# A nanobody against the quinol monooxygenase YgiN

Let's begin with the surface our nanobody covers on YgiN, a quinol monooxygenase from Actinomycetota. It runs from strands bearing methionine and leucine side chains across to helices bearing a proline and several charged residues. All structures and outcomes here come from a structure prediction model, so real binding may differ.

The target sequence: MHVMIRSKVGAEHVERSLELLREVYAELDRVRPERLRYASYQLDDKVTFVAFAEMDGPEVLRPLEAFQRYRAALDEFCEDPPELTMLDEVGSYGFR

The starting nanobody: EVQLVESGGGLVQAGGSLRLSCVASGIDISTRFLAWYRQPPGNERDWVATILKGSIKYADSVKGRFTVSRDNAKNTLYLQMNSLEPEDTATYYCWDYKKDIWGQGTLVTVSS

In silico complex, binder last:
């Protein structure tokens, strides 16, 4: 399944959000889950983050402790809850 | 406190149908990222289906046979299972992504 996550953090939380994301990618580099693809992007406004996840089901995320800390922190950092949207893949190029 | 309670499991012959229920308390299921999982005997839990708002995704092994729905008034998630096969024998769980909460499970046994 493919999911897009859109998060808008308060400006005072941007640096901490980036710090937590660095911990997420350090975890991913160490654990190397086989059936997960994950990419994160920061928009030009600096406060909006968009991520894409490709996985069979969401269970691959459960044991990822840095990811869970980041996800929990977004509940405090975002005025509106992170927006999750299910996607249908139309195609991809250069991401594999 | 969040609780999920599965029910509706039982013994059914191959080709039969069952409807599982997951009654939620402490959350509003209408907007939650919820999933059905199953654990075959002696195996790990396998993803079955996910619901988020109006979007539903199914594992390939159950597409066209299983249907997820919900009744917001009863705060209940459903799994309609049709054309059941012996390989569908498992304990079925509902799961709330946000809180990482599982129900206790309901056993489905499909006999040939």
């Amino acid at each position: 399944m493919h999911v897009m996550i859109r998060s808008k953090v308060g400006a005072e939380h941007v640096e901490r959000s980036l710090e937590l994301l660095r911990e997420v990618y350090a975890e991913l580099d160490r654990v190397r889950p086989e059936r997960l693809r994950y990419a994160s992007y920061q928009l030009d406004d600096k406060v909006t983050f968009v991520a894409f996840a490709e996985m069979d089901g969401p269970e691959v995320l459960r044991p990822l402790e840095a990811f869970q800390r980041y996800r929990a922190a977004l509940d405090e950092f975002c005025e509106d809850p992170p927006e999750l949207t299910m996607l249908d893949e139309v195609g991809s190029y250069g991401f594999r | 406190e969040v609780q999920l309670v599965e029910s509706g499991g039982g013994l059914v012959q191959a080709g039969g149908s069952l409807r599982l229920s997951c009654v939620a308390s402490g959350i509003d299921i209408s907007t939650r990222f919820l999933a059905w999982y199953r654990q075959p005997p002696g195996n790990e839990r396998d993803w079955v289906a996910t619901i988020l708002k109006g979007s539903i995704k199914y594992a390939d092994s159950v597409k066209g046979r299983f249907t997820v729905s919900r009744d917001n008034a009863k705060n209940t998630l459903y799994l309609q299972m049709n054309s059941l096969e012996p390989e569908d024998t498992a304990t079925y769980y509902c799961w709330d992504y946000k809180k990482d909460i599982w129900g206790q499970g309901t056993l489905v046994t499909v006999s040939s």

We number each chain sequentially, without an antibody numbering scheme. On the target, Met1, Leu84 and Met86 lie in strands, Pro58, Glu59, Arg62 and Arg71 in helices, and Asp88 in a loop. Each mutant is made from the best design so far, and every edit is to the nanobody.

## 1. Phe33Glu

Consider Phe33Glu in CDR1, which is predicted to worsen binding. Phenylalanine rests against the target's Met1, Pro58 and Leu84, while glutamate only grazes them. CDR3 also loses its backbone hydrogen bonds to the target's Arg71. A charge probably suits this greasy patch poorly, and we keep phenylalanine.

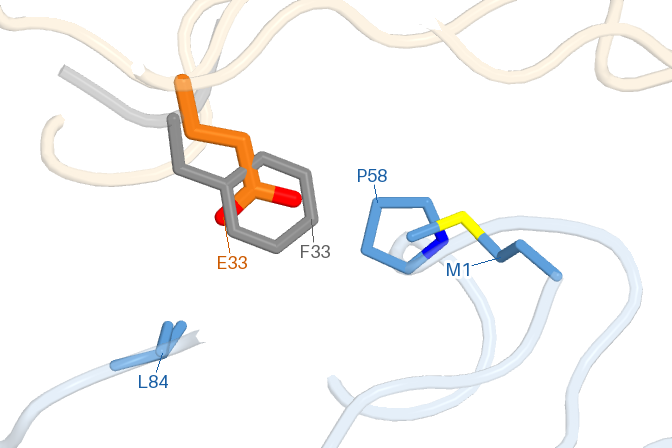
Phe33Glu beside the target's Met1, Pro58 and Leu84, with the old side chain gray, the new one orange and target residues blue. In every panel, a dashed line is a polar contact in that particular model; the description keeps to bonds found in a majority of the models.

## 2. Ile51Leu, Ser55Thr, Tyr97Leu and Lys98Asp

The mutant with Ile51Leu and Ser55Thr in CDR2 and Tyr97Leu and Lys98Asp in CDR3 should, by prediction, bind less tightly than the best design so far. Ser55 originally touches the target's Met86, and Tyr97 and Lys98 hold its Arg71. The mutant cannot be placed reliably, and we cannot single out an edit to blame.

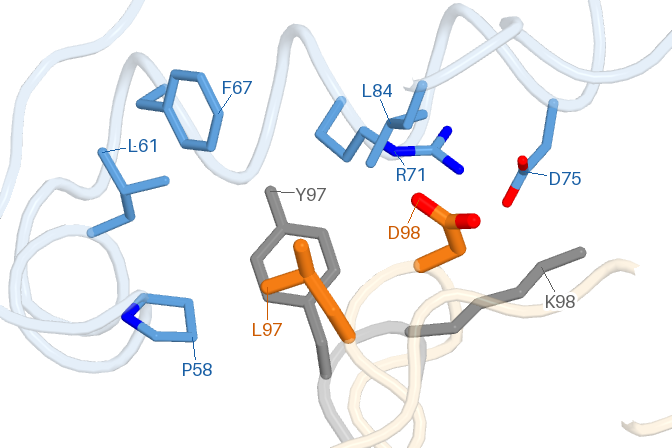
Tyr97Leu and Lys98Asp near the target's Arg71, Asp75 and Leu84.

## 3. Tyr97Met

Carrying Tyr97Met, the modelled complex appears about as stable as the best design so far. Methionine keeps the backbone hydrogen bond to the target's Arg71 and still touches Leu84. Packing against Arg71 goes, as does Lys98's bond to it. The ring seems dispensable, but with no gain, tyrosine stays.

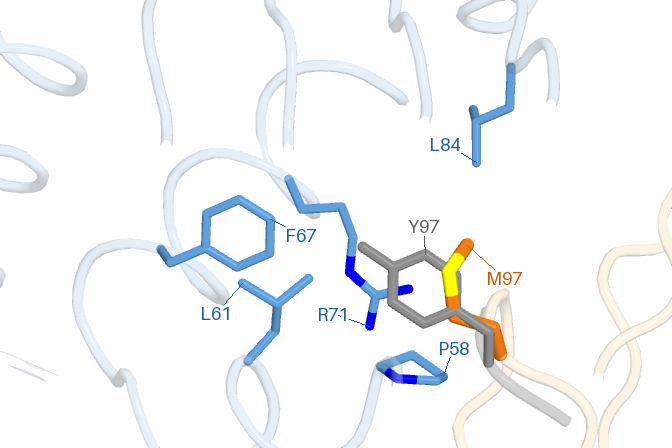
Tyr97Met with the target's Pro58, Arg71 and Leu84.

## 4. Tyr97His

The Tyr97His mutant is predicted to bind less tightly than the best design so far. Histidine hydrogen-bonds to the target's Arg71, but loses tyrosine's backbone bond and its packing against Arg71 and Leu84. A polar contact may be poor compensation for nonpolar packing here.

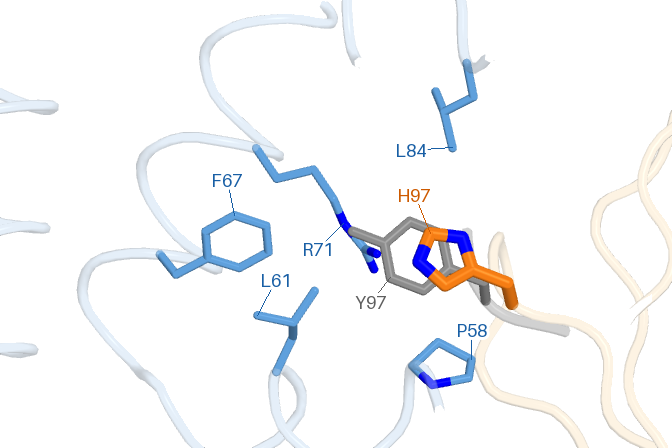
Tyr97His with the target's Pro58, Arg71 and Leu84.

## 5. Tyr97Thr

Now consider Tyr97Thr, which is expected to leave binding about unchanged. Threonine keeps the backbone bond to the target's Arg71 and packs against Pro58 instead of Arg71 and Leu84. Nearby, Lys98 trades its bond to Arg71 for a salt bridge with the target's Asp75. Gains and losses seem to cancel, and tyrosine again stays.

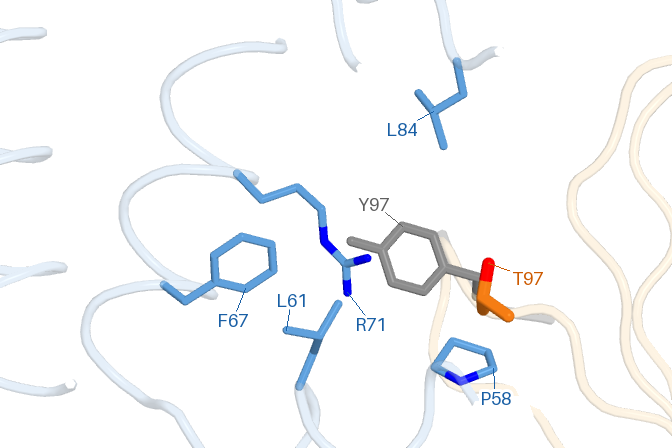
Tyr97Thr with the target's Pro58, Arg71 and Leu84.

## 6. Leu52Trp

The Leu52Trp mutant should bind far less tightly than the best design so far, the model says. This CDR2 leucine lies against the target's Leu84, and with tryptophan no dependable arrangement emerges. Perhaps the large ring cannot fit against the strand.

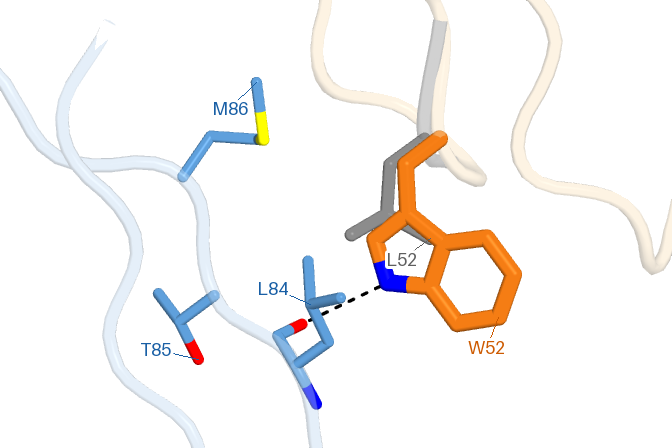
Leu52Trp beside the target's Leu84, Thr85 and Met86.

## 7. Trp95Tyr

With Trp95Tyr in CDR3, the computed complex appears far less stable than the best design so far. Tryptophan covers the target's Pro58 and Arg62, whereas the tyrosine mutant has no reliable placement. The broad indole may supply a surface that a smaller ring cannot.

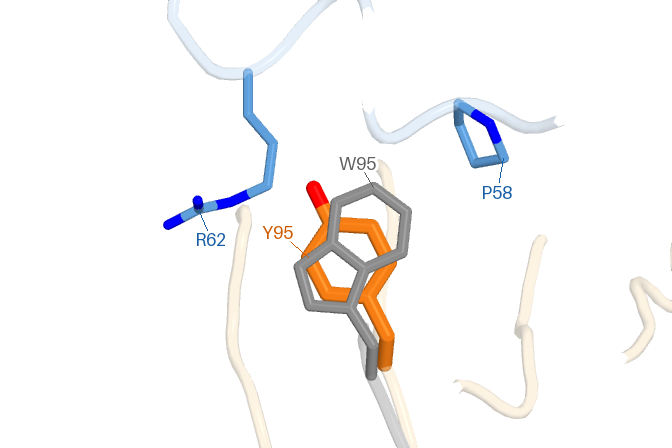
Trp95Tyr beside the target's Pro58 and Arg62.

## 8. Phe33Met

The Phe33Met mutant is predicted to bind more tightly than the best design so far. Where phenylalanine touches the target's Met1, Pro58 and Leu84, methionine meets Val3 and Leu84. Tyr97 picks up the target's Pro58, although Lys98 loses its bond to Arg71. A flexible nonpolar chain may fit these strands more comfortably. We carry Met33 forward.

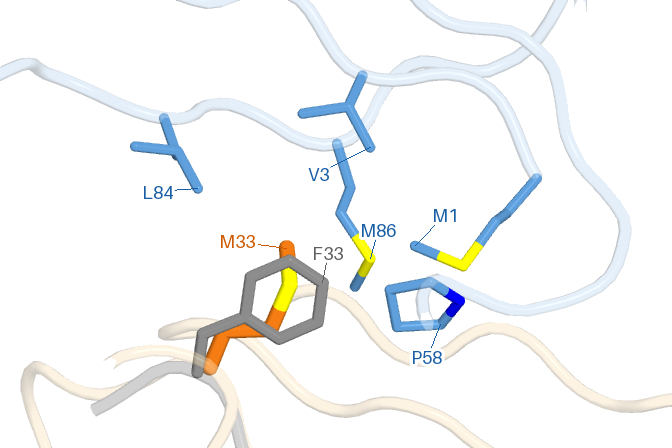
Phe33Met with the target's Met1, Val3, Pro58 and Leu84.

## 9. Thr50Ser

Consider Thr50Ser in CDR2, which tends to worsen predicted binding. Threonine touches both Met1 and Met86 of the target, while serine, lacking the methyl group, reaches only Met1. The nanobody's Met33 now contacts both, apparently without making up the loss. We keep threonine.

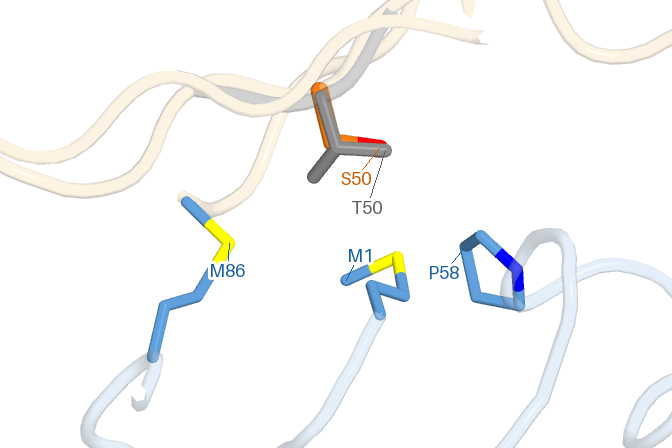
Thr50Ser with the target's Met1, Pro58 and Met86.

## 10. Tyr97Val

The Tyr97Val mutant should bind more tightly in the model than the best design so far. Tyrosine by now touches the target's Pro58, Leu61, Arg71 and Leu84 and hydrogen-bonds to Arg71. Valine keeps only Pro58, but look at its neighbours. Trp95 gains the target's Glu59, and Lys98 gains a backbone bond to Arg71 and a salt bridge with Asp75.

A compact side chain may let the loop settle, though threonine's similar shape brought no gain in the earlier design. We carry Val97 forward.

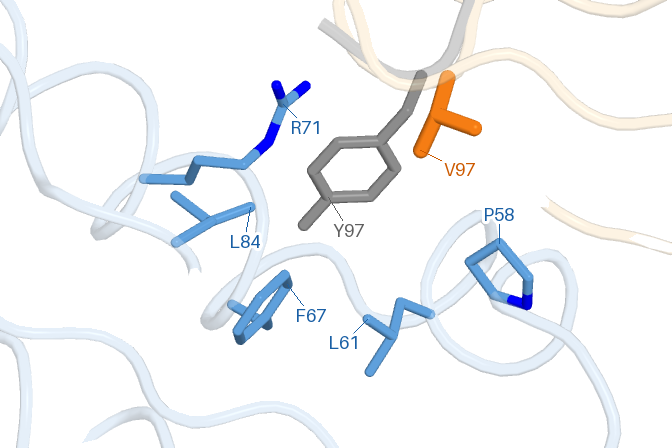
Tyr97Val with the target's Pro58, Leu61, Arg71 and Leu84.

## 11. Ile56Thr

Carrying Ile56Thr in CDR2, the predicted complex appears about as stable as the best design so far. Both side chains only brush the target's Met86, so added polarity probably matters little. Isoleucine stays.

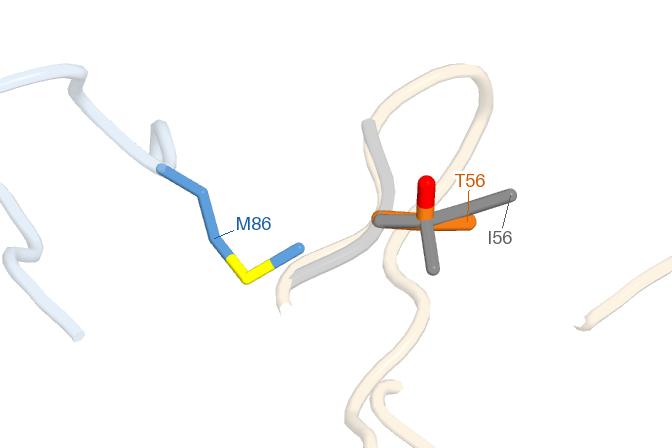
Ile56Thr near the target's Met86.

## 12. Leu34Met, Ile51Ala, Lys57Arg and Lys99Asp

With Leu34Met in CDR1, Ile51Ala and Lys57Arg in CDR2, and Lys99Asp in CDR3, the mutant is computed to bind more tightly than the best design so far. Positions 34 and 99 make no lasting contact, and 51 only skims the target's Met86. Like lysine, Arg57 lies along the target's Met1 and Met86, hydrogen-bonds to the Leu87 backbone and forms a salt bridge with Asp88. These unchanged contacts don't explain the gain, and we carry the edits forward together.

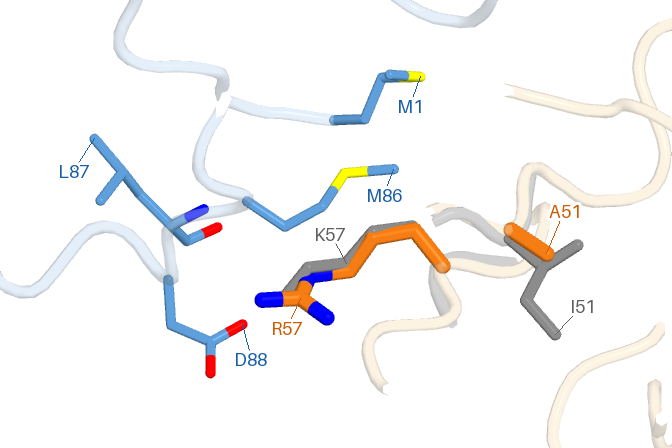
Lys57Arg and Ile51Ala with the target's Met1, Met86, Leu87 and Asp88.

## 13. Met33Phe, Ile56Thr, Arg57Lys and Val97Tyr

Consider Met33Phe, Ile56Thr, Arg57Lys and Val97Tyr together, which are predicted to worsen binding greatly. Lys57 keeps arginine's contacts, and Thr56 is peripheral. Phe33 moves from the target's Met1 to Pro58 and Leu84, Tyr97 leaves Pro58 for Leu61 and Arg71, and Trp95 loses the target's Glu59. Restoring the aromatics undoes earlier gains, which may contribute, but we cannot apportion the loss.

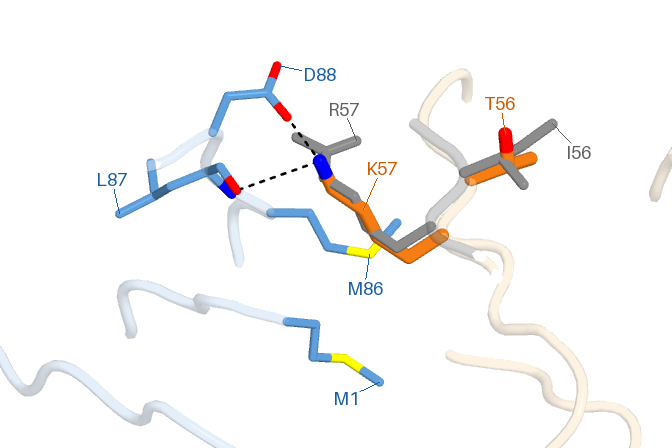
Arg57Lys and Ile56Thr with the target's Met1, Met86, Leu87 and Asp88.

## 14. Lys98Thr

The Lys98Thr mutant should have lower predicted affinity than the best design so far. The backbone bond to the target's Arg71 survives, but short, neutral threonine cannot form the salt bridge with Asp75. That lost charge pair is the likely cost, and we keep lysine.

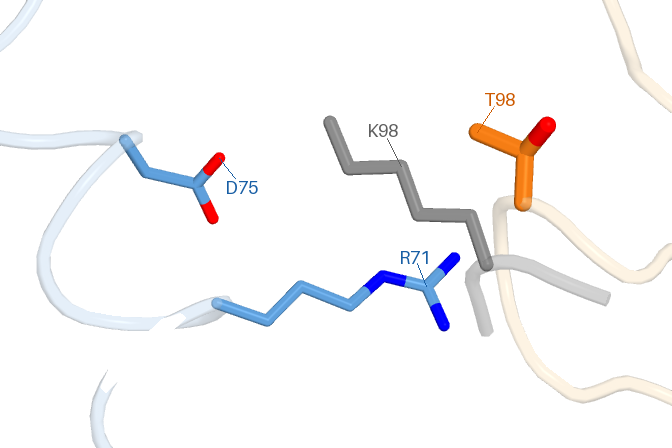
Lys98Thr beside the target's Arg71 and Asp75.

## 15. Met33Trp, Ser55Asn, Val97Lys and Lys98Glu

Carrying Met33Trp, Ser55Asn, Val97Lys and Lys98Glu, the modelled complex appears far less stable than the best design so far. The original residues contact the target's Met1, Met86, Pro58 and Asp75, respectively, and the mutant's placement is uncertain. Glu98 could repel the target's Asp75, and Lys97 puts charge at a nonpolar contact, but neither is tested alone.

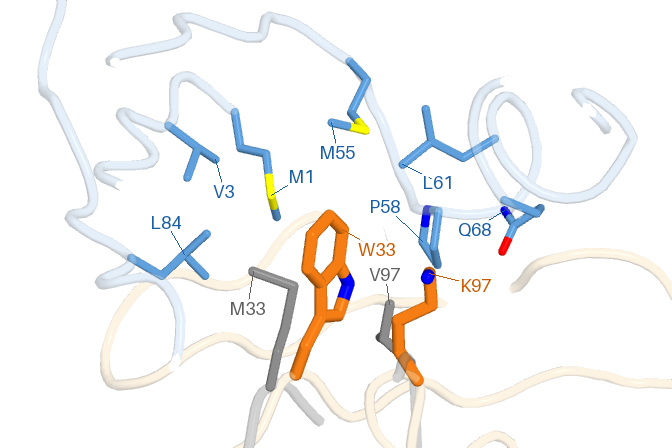
Met33Trp and Val97Lys with the target's Met1, Val3, Pro58 and Leu84.

## 16. Thr50Pro, Leu52Pro, Lys98Arg and Asp100Gln

The mutant with Thr50Pro, Leu52Pro, Lys98Arg and Asp100Gln is expected to bind far less tightly than the best design so far. No trustworthy complex emerges. Prolines could distort CDR2 where it meets the target's Met1, Leu84 and Met86. In CDR3, Arg98 keeps its charge, but glutamine cannot reproduce Asp100's salt bridge with the target's Arg62. The individual effects remain unknown.

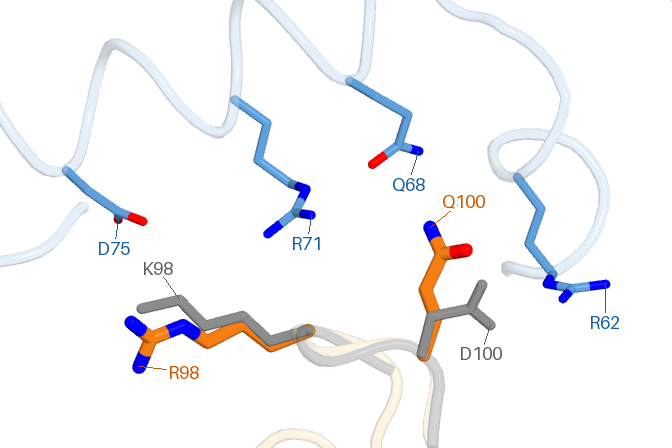
Asp100Gln and Lys98Arg, with the mutant laid onto the earlier design's pose, near the target's Arg62, Arg71 and Asp75.

## 17. Thr50Val, Leu52Met, Ser55Phe and Val97Glu

Consider Thr50Val, Leu52Met, Ser55Phe and Val97Glu, which together sharply worsen predicted binding. The model again cannot place the nanobody with confidence. The replaced CDR2 residues all touch the target's Met86, where phenylalanine might crowd them, while Glu97 brings charge to the contact with the target's Pro58. Any of these edits could contribute.

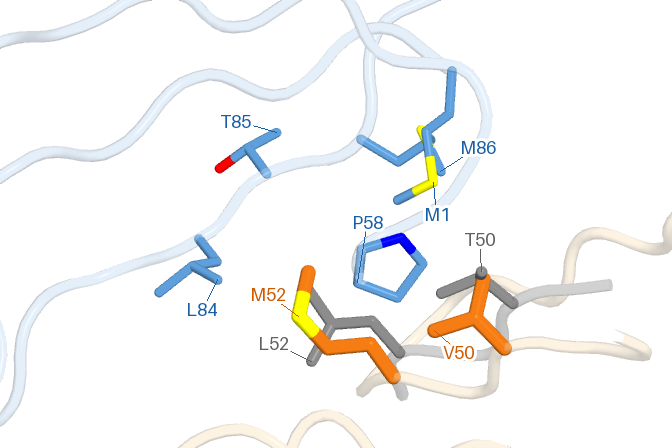
Thr50Val and Leu52Met with the target's Met1, Leu84 and Met86.

## 18. Thr50Ile

The Thr50Ile mutant should bind far less tightly than the best design so far, according to the prediction. Isoleucine keeps the target's Met1 and Met86 and adds Pro58, but the framework pays. Tyr37 loses its hydrogen bond to the backbone of the target's Glu59, and Trp47 leaves the target's Met1 and Gly57. Recall serine: this site seems to want something close to threonine's size.

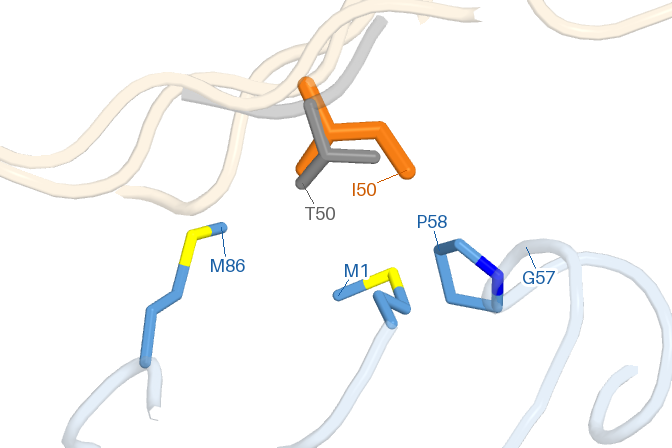
Thr50Ile with the target's Met1, Gly57, Pro58 and Met86.

## 19. Arg57Leu

Carrying Arg57Leu, the computed complex appears far less stable than the best design so far. Leucine gives up the salt bridge with the target's Asp88 and the bond to the Leu87 backbone. The nanobody shifts, bringing leucine against the target's Val3, Leu84, Thr85 and Met86 and taking Thr50 off the target's methionines. The positive tip probably anchors this edge, so we keep arginine.

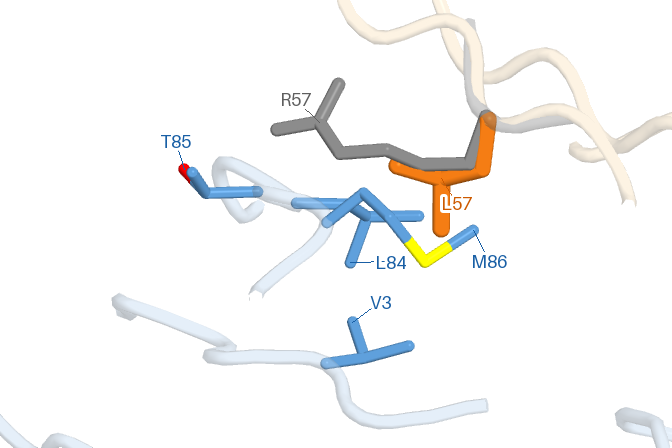
Arg57Leu, with the old binder laid onto the new pose, near the target's Val3, Leu84, Thr85 and Met86.

## What this target wants

The best design overall is mutant 12, carrying Phe33Met, Leu34Met, Ile51Ala, Lys57Arg, Tyr97Val and Lys99Asp. Its predicted binding is far better than the starting nanobody's, and its interface is modelled with confidence.

The final sequence: EVQLVESGGGLVQAGGSLRLSCVASGIDISTRMMAWYRQPPGNERDWVATALKGSIRYADSVKGRFTVSRDNAKNTLYLQMNSLEPEDTATYYCWDVKDDIWGQGTLVTVSS

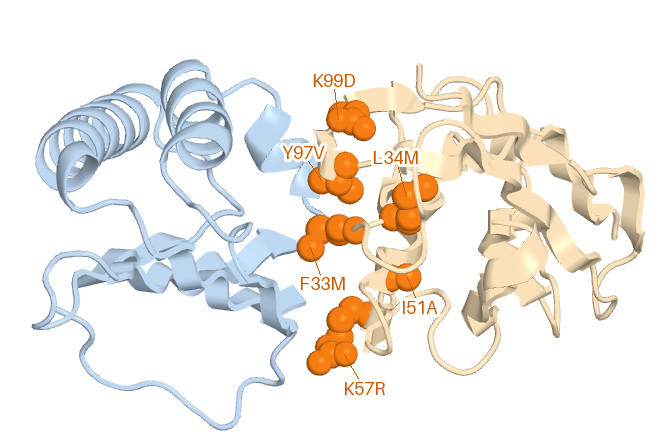
The whole final complex, with the target pale blue, the binder pale orange and side chains that differ from the start as orange spheres.

Over the target's strands, the predictions favor moderately sized side chains: flexible Met33 and compact Thr50 against Met1, with Leu52 against Leu84 and Met86. At the target's Pro58, they favor broad Trp95 beside small, nonpolar Val97. The framework's Tyr37 and Trp47, never edited here, complete that contact at the target's Glu59 and Met1.

Around this center, they favor complementary charges: a long positive residue at 57 for the target's Asp88, and Lys98 for its Asp75. Asp100 pairs with the target's Arg62, though it is never tested alone.

They argue against glutamate at 33, histidine at 97, a smaller ring at 95, tryptophan at 52, shrinking or enlarging Thr50, and removing the charge at 57 or 98. Above all, they favor side chains that fit while letting their neighbours keep hold of the target.